# Mutating a minibinder against a thioesterase-like protein

The target is a fluoroacetyl-CoA-specific thioesterase-like domain-containing protein from Chloroflexota. Its binding site spans several helices, neighboring strands and short stretches of loop.

Target sequence: MDLTEIIQPGLVKEETFPVDEDKTARHVGSGSSRVLATPWLIAFLERISHRLLAERLPAGFSSVGVHIDVRHLAPTPLGSTVRVRTEVIALDGLRVSFVVQAWDETELVGEGTHQRMVIDEARFLRRVEAKQQGTR

Starting minibinder, 67 residues: MNFDDFDAFFLVLLLADRAFRSSGSNSVEIVFRFEDDELGEFTFRASATADGDDTRYSIEAEYDDDQ

The two are predicted to dock like this:
């Protein structure tokens, strides 16, 4: 399969998510404030990039993140909505590069770059299982 | 903590964020290594850096391709 036939630069996806209590800095232990935790912001930027690829990849293939570089520019309070955006900007073999952005209801709150690698899904699941046994 | 779409990036990111927030420092770097029998060694280098209200997080993954 030639990945360039199904994934091209310029593909865009946007999603929204609410800032729930379990996504706050207070909840994850990264601070005392009820604002969106940075790990969750980046997780949603990664997730939308994964979903963009998943919509197009054939059965048995998925992707894993291999690079992210994101600035969290402003706090977003509990109860607000965040819009995330990803755009494919380049391919190199099975590696896909994205620019990622996020806004709350007021301003740009995140921006950066992300890269994913297209993988065989069964092989990835074995890797996750090995980590769960080895990292506890 | 359960994430159905979760991968190693979120774990490393959470560890880097916690270290950064608890350190009192303007920056922190964490190196995390994972070894898989079929895929070899993975190295994640994660950093978190503060500049005023901005926080920058960077994670790089590297496979050890020793064959």
């Amino acid at each position: 399969m030639d990945l360039t036939e199904i994934i091209q630069p310029g593909l865009v996806k946007e999603e929204t998510f609410p800032v729930d209590e379990d996504k706050t800095a207070r909840h994850v232990g990264s601070g005392s404030s009820r604002v969106l935790a940075t790990p969750w912001l980046i997780a949603f930027l990664e997730r939308i990039s994964h979903r963009l690829l998943a919509e197009r990849l054939p059965a048995g293939f998925s992707s894993v993140g291999v690079h992210i570089d994101v600035r969290h520019l402003a706090p977003t309070p509990l109860g607000s909505t965040v819009r995330v955006r990803t755009e494919v900007i380049a391919l190199d073999g099975l590696r896909v590069s994205f620019v990622v952005q996020a806004w709350d209801e007021t301003e740009l709150v995140g921006e950066g770059t992300h890269q994913r690698m297209v993988i065989d899904e069964a092989r990835f699941l074995r890797r996750v299982e090995a980590k769960q046994q080895g990292t506890r | 903590m359960n994430f159905d779409d979760f991968d190693a990036f979120f774990l490393v990111l959470l560890l880097a964020d916690r270290a950064f927030r608890s350190s009192g420092s303007n920056s922190v770097e964490i190196v995390f290594r994972f070894e898989d029998d079929e895929l070899g060694e993975f190295t994640f280098r994660a950093s978190a850096t503060a500049d005023g209200d901005d926080t920058r997080y960077s994670i790089e993954a590297e496979y050890d391709d020793d064959q």

All structures and binding effects described here are computed rather than measured. The starting design cannot be placed on the target with confidence.

## Trial 1

Is Leu13Asn predicted to harm or help the complex? Neither; it is roughly neutral, and the starting design stays. The mutation puts a polar amide in place of a hydrophobic side chain in the binder's first helix. Neither version docks reliably, so there are no contacts to interpret.

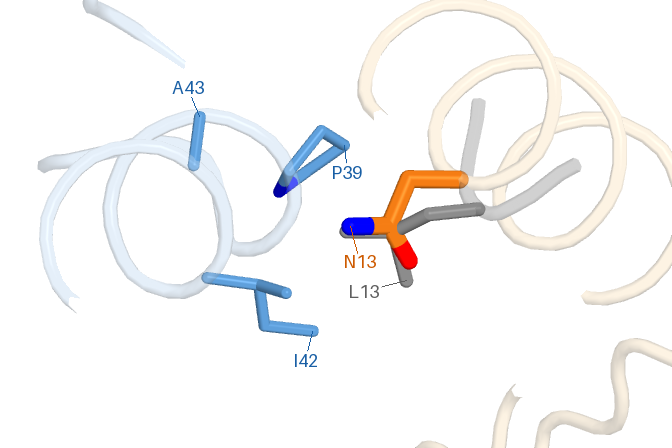
Leu13Asn, with the old side chain in gray, the new one in orange, and target Pro39, Ile42 and Ala43 in blue. Here and below, any dashes link polar atoms that lie close in one sampled model; the text counts only contacts that most of the models share.

## Trial 2

What does Phe10Leu do to predicted binding? It strengthens it greatly, and this variant becomes the best design so far. The binder now takes a definite position, with Leu10 of its first helix resting against the target's helical residues Pro39, Trp40 and Ala43. Leucine is still hydrophobic but smaller than phenylalanine, and it may fit where a rigid ring keeps the helices apart.

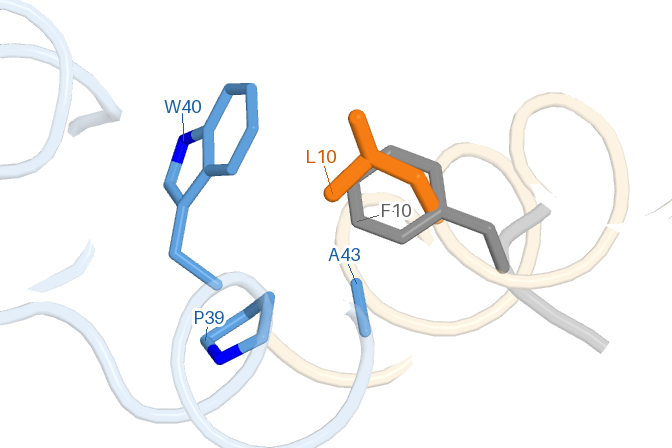
Phe10Leu beside target Pro39, Trp40 and Ala43.

## Trial 3

Is the Ile59Leu variant expected to bind more tightly than the best design so far? No; predicted binding is much weaker. Ile59, in the binder's third strand, shares a backbone hydrogen bond with target Ile68 and also packs against it. Leucine keeps only the bond. On either side, binder Ser58 loses contact with target Asp69, and binder Glu60 loses its hydrogen bond to target His67. Isoleucine's branch near the backbone probably suits both the strand and the packing.

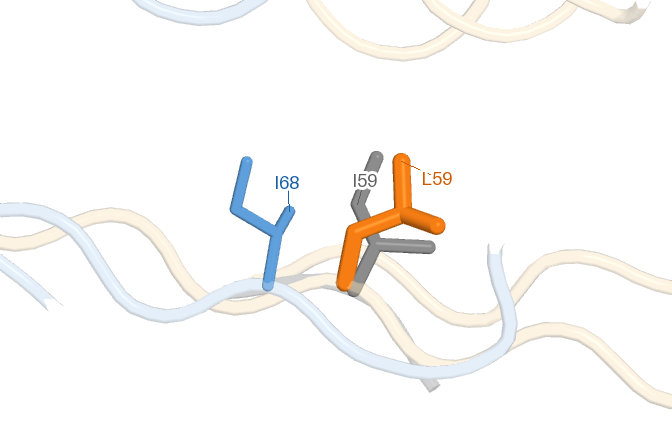
Ile59Leu beside target Ile68.

## Trial 4

Is Phe9Leu harmful or helpful to the modelled complex? Very harmful. From the binder's first helix, Phe9 reaches target Glu46 on a helix and Gly65 and Ile68 on a strand, whereas leucine reaches only Glu46. Binder Asp5 also loses its hydrogen bond to target Gly65, and binder Ser58 leaves target Asp69. The ring seems necessary to span the gap between helix and strand.

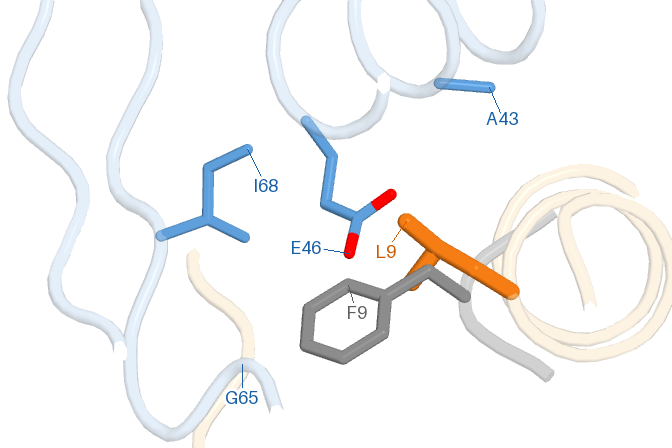
Phe9Leu among target Ala43, Glu46, Gly65 and Ile68.

## Trial 5

What does Asp64Val do to computed binding? It weakens it. Asp64, in the binder's C-terminal loop, forms a salt bridge with target Lys131. Valine has no charge to offer and only grazes target Arg127, while binder Asp65 stops packing against that arginine. Losing an acid beside this basic stretch of helix is the likely cost.

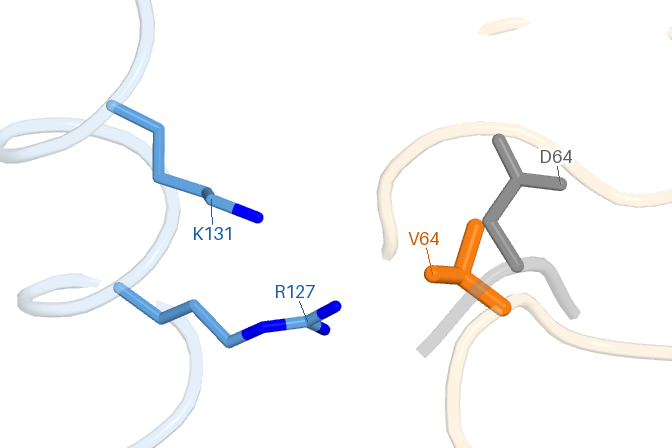
Asp64Val near target Arg127 and Lys131.

## Trial 6

Does Leu13Ile give tighter predicted binding than the best design so far? No; it is far weaker. Binder Leu13 lies against target Pro39, Ile42 and Ala43, and with isoleucine the binder no longer docks reliably. Branching next to the backbone may suit the helix or this surface poorly. The neutral result for Leu13Asn is no contradiction, since that design had no dependable interface to lose.

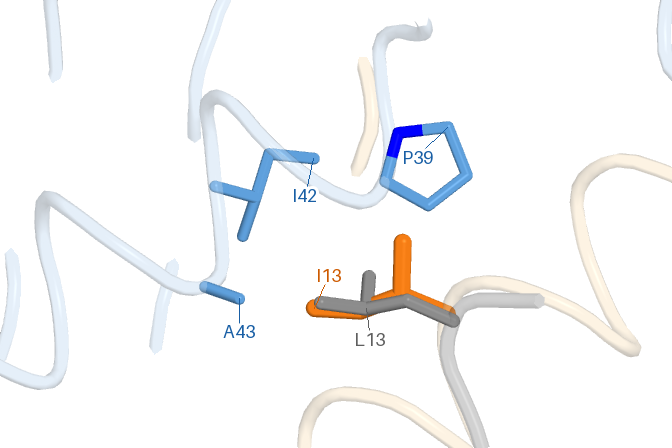
Leu13Ile beside target Pro39, Ile42 and Ala43.

## Trial 7

Is Phe6Tyr predicted to harm or help the complex? It harms it severely. Phe6, in the binder's first helix, nestles among target Trp40, Ala43, Phe44 and Arg47, and tyrosine retains only Arg47. The added hydroxyl probably finds too little room, or no polar partner, in this largely hydrophobic patch.

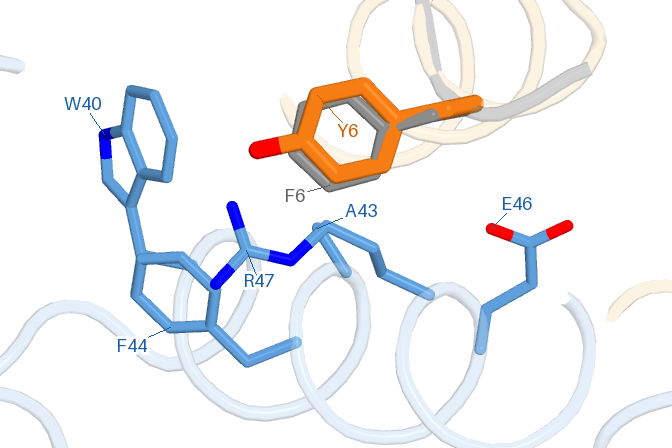
Phe6Tyr among target Trp40, Ala43, Phe44, Glu46 and Arg47.

## Trial 8

What does Asp5Arg do to modelled binding? It weakens it greatly. Asp5, in the binder's N-terminal loop, sits near the like charge of target Glu46, but it also hydrogen-bonds to the backbone of target Gly65 and forms a salt bridge with target Arg116. Arginine trades these for contact with target Val64.

The binder shifts: its Leu39 also meets Val64, while its Phe6, Phe9 and Ser58 lose target Phe44, Gly65 and Asp69, respectively. The aspartate's bonds appear to outweigh any repulsion from Glu46.

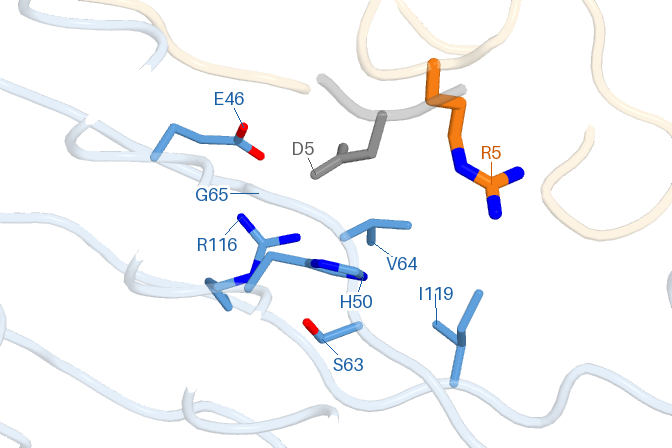
Asp5Arg with nearby target residues, including Glu46, Val64, Gly65 and Arg116.

## Trial 9

Is the Thr55Ser variant predicted to bind more tightly than the best design so far? Yes, and the mutation is carried forward with Phe10Leu. Both residues make the same backbone hydrogen bond from the binder's third strand to target His72. Elsewhere, binder Phe3 and Asp65 gain contact with target Phe124. Removing a methyl group may let the binder settle differently, but the local contacts do not explain the gain.

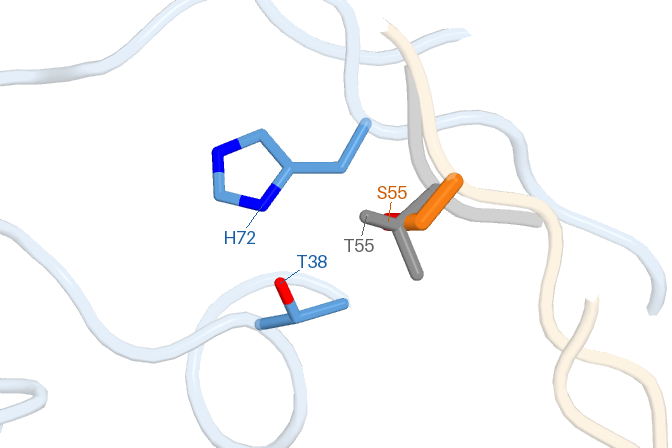
Thr55Ser beside target Thr38 and His72.

## Trial 10

Is Glu38Val harmful or helpful to the computed complex? Neither, so Glu38 stays. Either side chain in this binder loop only brushes target Phe124, Leu125 and Val128, perhaps too lightly for hydrophobicity to matter. Binder Phe3 exchanges target Ile119, Glu121 and Phe124 for Val64, and binder Asp4 meets target His50, with no clear net effect.

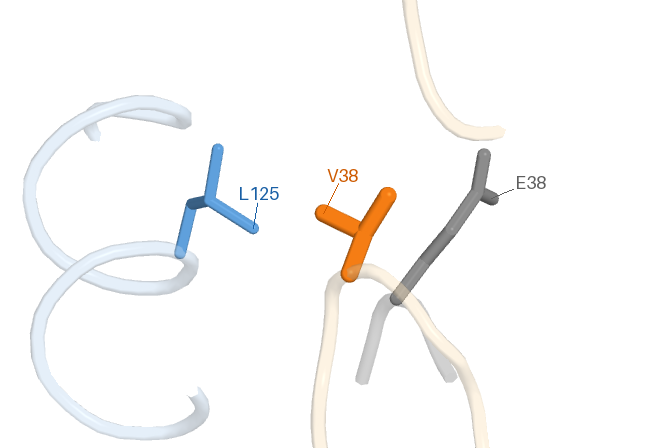
Glu38Val near target Leu125.

## Trial 11

What does Asp66Leu do to predicted binding? It strengthens it, making Phe10Leu/Thr55Ser/Asp66Leu the best design so far. Asp66, in the binder's tail, hardly reaches target Arg95 and Met117, whereas leucine settles against target Met117 and Phe124. Covering these hydrophobic side chains plausibly supplies the gain.

The neighbors adjust too. Binder Asp65 takes over the salt bridge to target Lys131 from binder Asp64, and a backbone hydrogen bond replaces its packing against target Arg127.

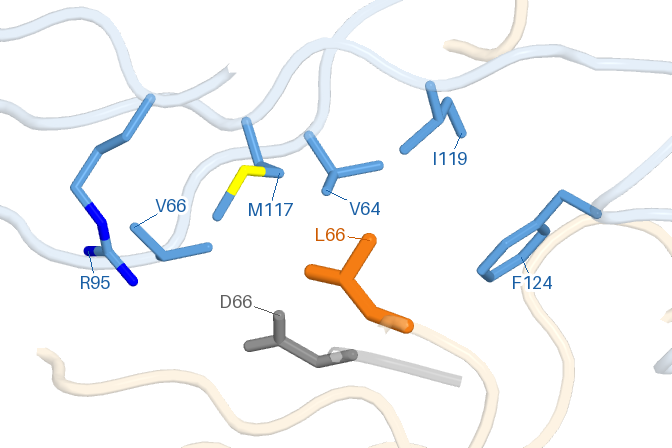
Asp66Leu with nearby target residues, including Arg95, Met117 and Phe124.

## Trial 12

Is the Phe6Ala variant expected to bind more tightly than the best design so far? No; predicted binding is weaker. Alanine gives up the ring's contacts with target Trp40, Ala43, Phe44 and Arg47 and merely skims Glu46. Binder Leu13 also loses target Ala43. Together with Phe6Tyr, this suggests that the patch needs a large side chain with a nonpolar tip.

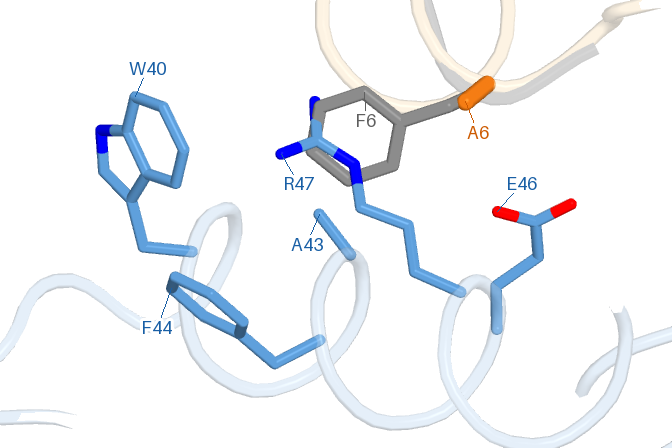
Phe6Ala among target Trp40, Ala43, Phe44, Glu46 and Arg47.

## Trial 13

Is Asp51Glu predicted to harm or help the complex? It makes little difference and is not kept. From the binder's second strand, either acid forms a salt bridge with target Arg71. The long, flexible arginine can presumably accommodate the extra methylene group.

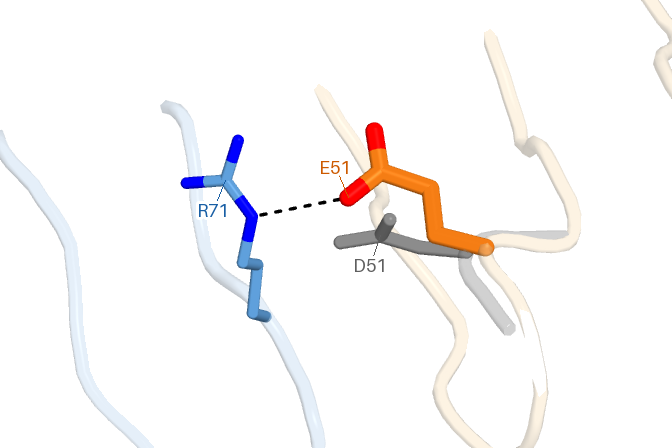
Asp51Glu beside target Arg71.

## Trial 14

What does Asp37Tyr do to computed binding? Nothing notable, and Asp37 remains. This binder loop residue has only glancing contact with target Leu125, Val128 and Gln132, and tyrosine finds no lasting partner.

Changes elsewhere may cancel out. Binder Met1 gains contacts with target Ile119 and Glu121, as does binder Leu39 with target Val64. Meanwhile, binder Arg18 loses its hydrogen bond to target Gly29, and binder Asp65 loses its polar links to target Arg127 and Lys131.

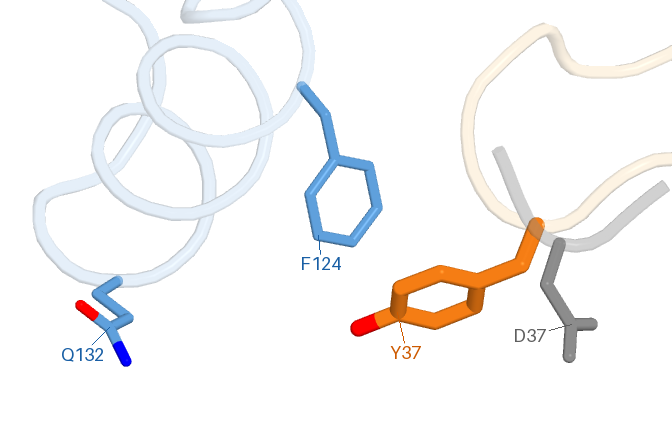
Asp37Tyr near target Phe124 and Gln132.

## Trial 15

Does Gln67Leu give tighter predicted binding than the best design so far? No, it is essentially unchanged, and Gln67 stays. The binder's last residue goes from grazing target Arg127 to lying against target Met117. Binder Leu66 already contacts that methionine, so another leucine may have little to add.

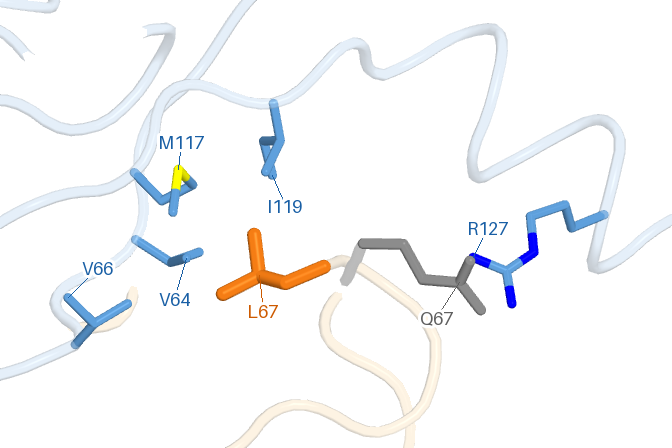
Gln67Leu near target Val64, Val66, Met117, Ile119 and Arg127.

## Trial 16

Is Asp17Phe harmful or helpful to the modelled complex? Very harmful. Asp17, in the binder's first helix, hydrogen-bonds to target Ser30 and rests against target Pro39. With phenylalanine, the binder cannot be placed reliably. The ring is unable to make that bond and may also be too bulky for the space.

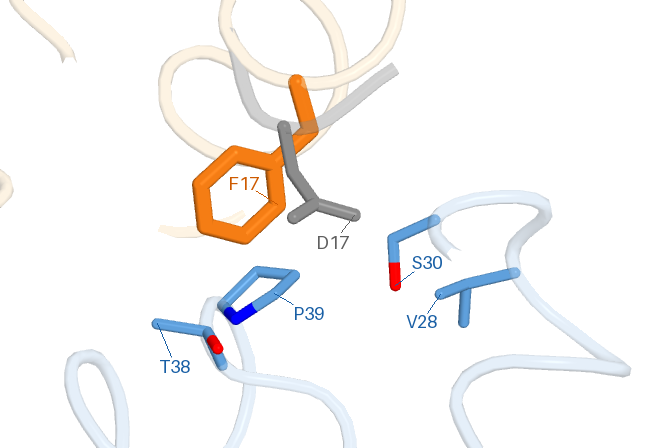
Asp17Phe among target Val28, Ser30, Thr38 and Pro39.

## Trial 17

What does Ser58Arg do to predicted binding? Binding holds steady, so the mutation is dropped. Serine in the binder's third strand touches target Asp69, and arginine keeps that contact while adding a salt bridge. The attraction may be offset by the cost of ordering a long side chain and stripping water from the charges.

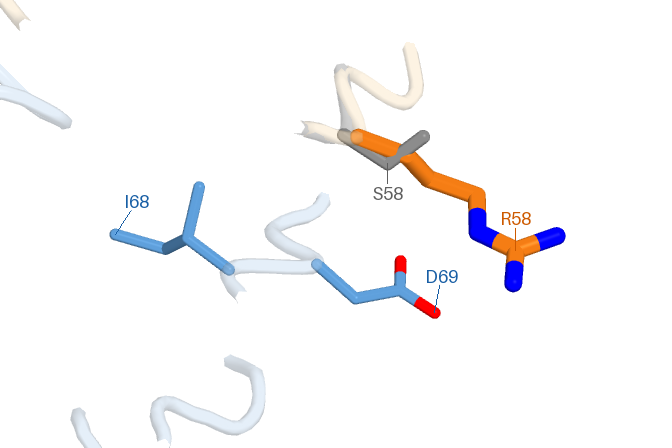
Ser58Arg beside target Ile68 and Asp69.

## Trial 18

Is the Glu38Ala variant predicted to bind more tightly than the best design so far? No, it is about the same and is not adopted. Of the glutamate's faint contacts with target Phe124, Leu125 and Val128, alanine keeps only Phe124. Binder Asp65 gains packing and a salt bridge with target Arg127, and the backbone of binder Gln67 bonds to target Arg123, without clear benefit. As with valine, the side chain at binder position 38 seems to matter little.

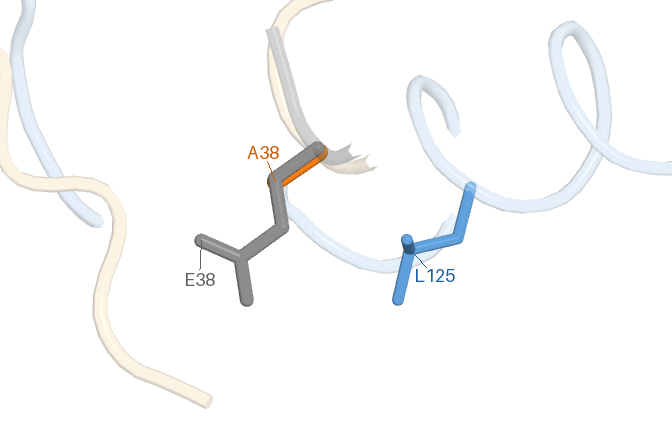
Glu38Ala near target Leu125.

## Trial 19

Is Asp65Pro harmful or helpful to the predicted complex? Strongly harmful. Binder Asp65 lies against target Phe124, Val128 and Lys131, with a backbone hydrogen bond to Arg127 and a salt bridge to Lys131. Proline keeps only the Phe124 contact. Binder Arg18 and Glu60 also lose their hydrogen bonds to target Gly29 and His67, respectively. Both the missing charge and proline's constrained backbone could contribute.

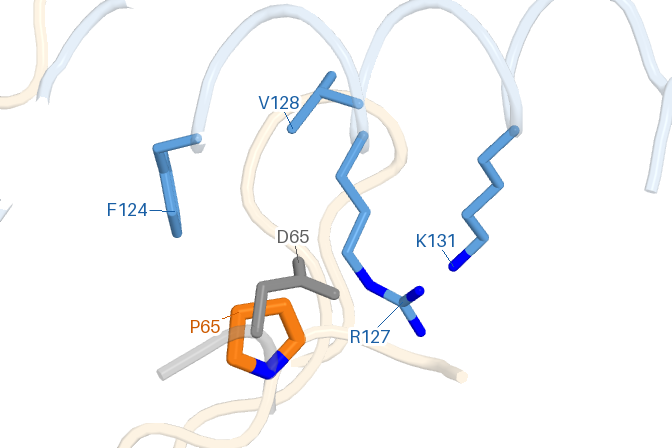
Asp65Pro among target Phe124, Arg127, Val128 and Lys131.

## The resulting design

The best design overall is Phe10Leu/Thr55Ser/Asp66Leu. It has a confidently modelled interface and is predicted to bind far better than the starting design.

Final sequence: MNFDDFDAFLLVLLLADRAFRSSGSNSVEIVFRFEDDELGEFTFRASATADGDDSRYSIEAEYDDLQ

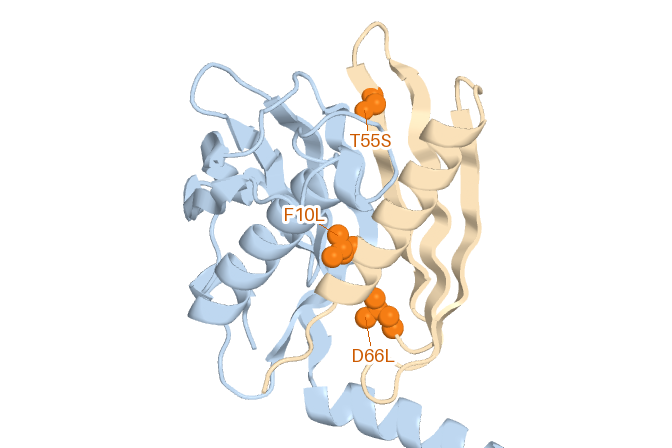
The final complex, with the target in pale blue, the binder in pale orange and the side chains that differ from the start as orange spheres.

## What this target wants from a binder

The predictions favor a closely fitted hydrophobic helix face against the target helix running from Pro39 to Arg47. On the binder, that means phenylalanine at positions 6 and 9 and leucine at 10 and 13. Small acids flank this face, with Asp5 reaching target Gly65 and Arg116, and Asp17 reaching target Ser30.

They also favor a binder strand whose residues 55, 57, 59 and 61 pair through the backbone with target His72, Val70, Ile68 and Val66. Serine is preferred to threonine at 55, and isoleucine to leucine at 59. In the binder's tail, they favor acids at 64 and 65 near target Lys131, and leucine at 66 against target Met117 and Phe124.

The changes tried at binder positions 37, 38, 51, 58 and 67 have little predicted effect, even when they add a contact. The changes to avoid are a charge reversal at 5, a bulky ring at 17, loss of the acid at 64, proline at 65, and reshaping of the fitted hydrophobic residues, where even an added hydroxyl or a relocated methyl group can greatly weaken predicted binding.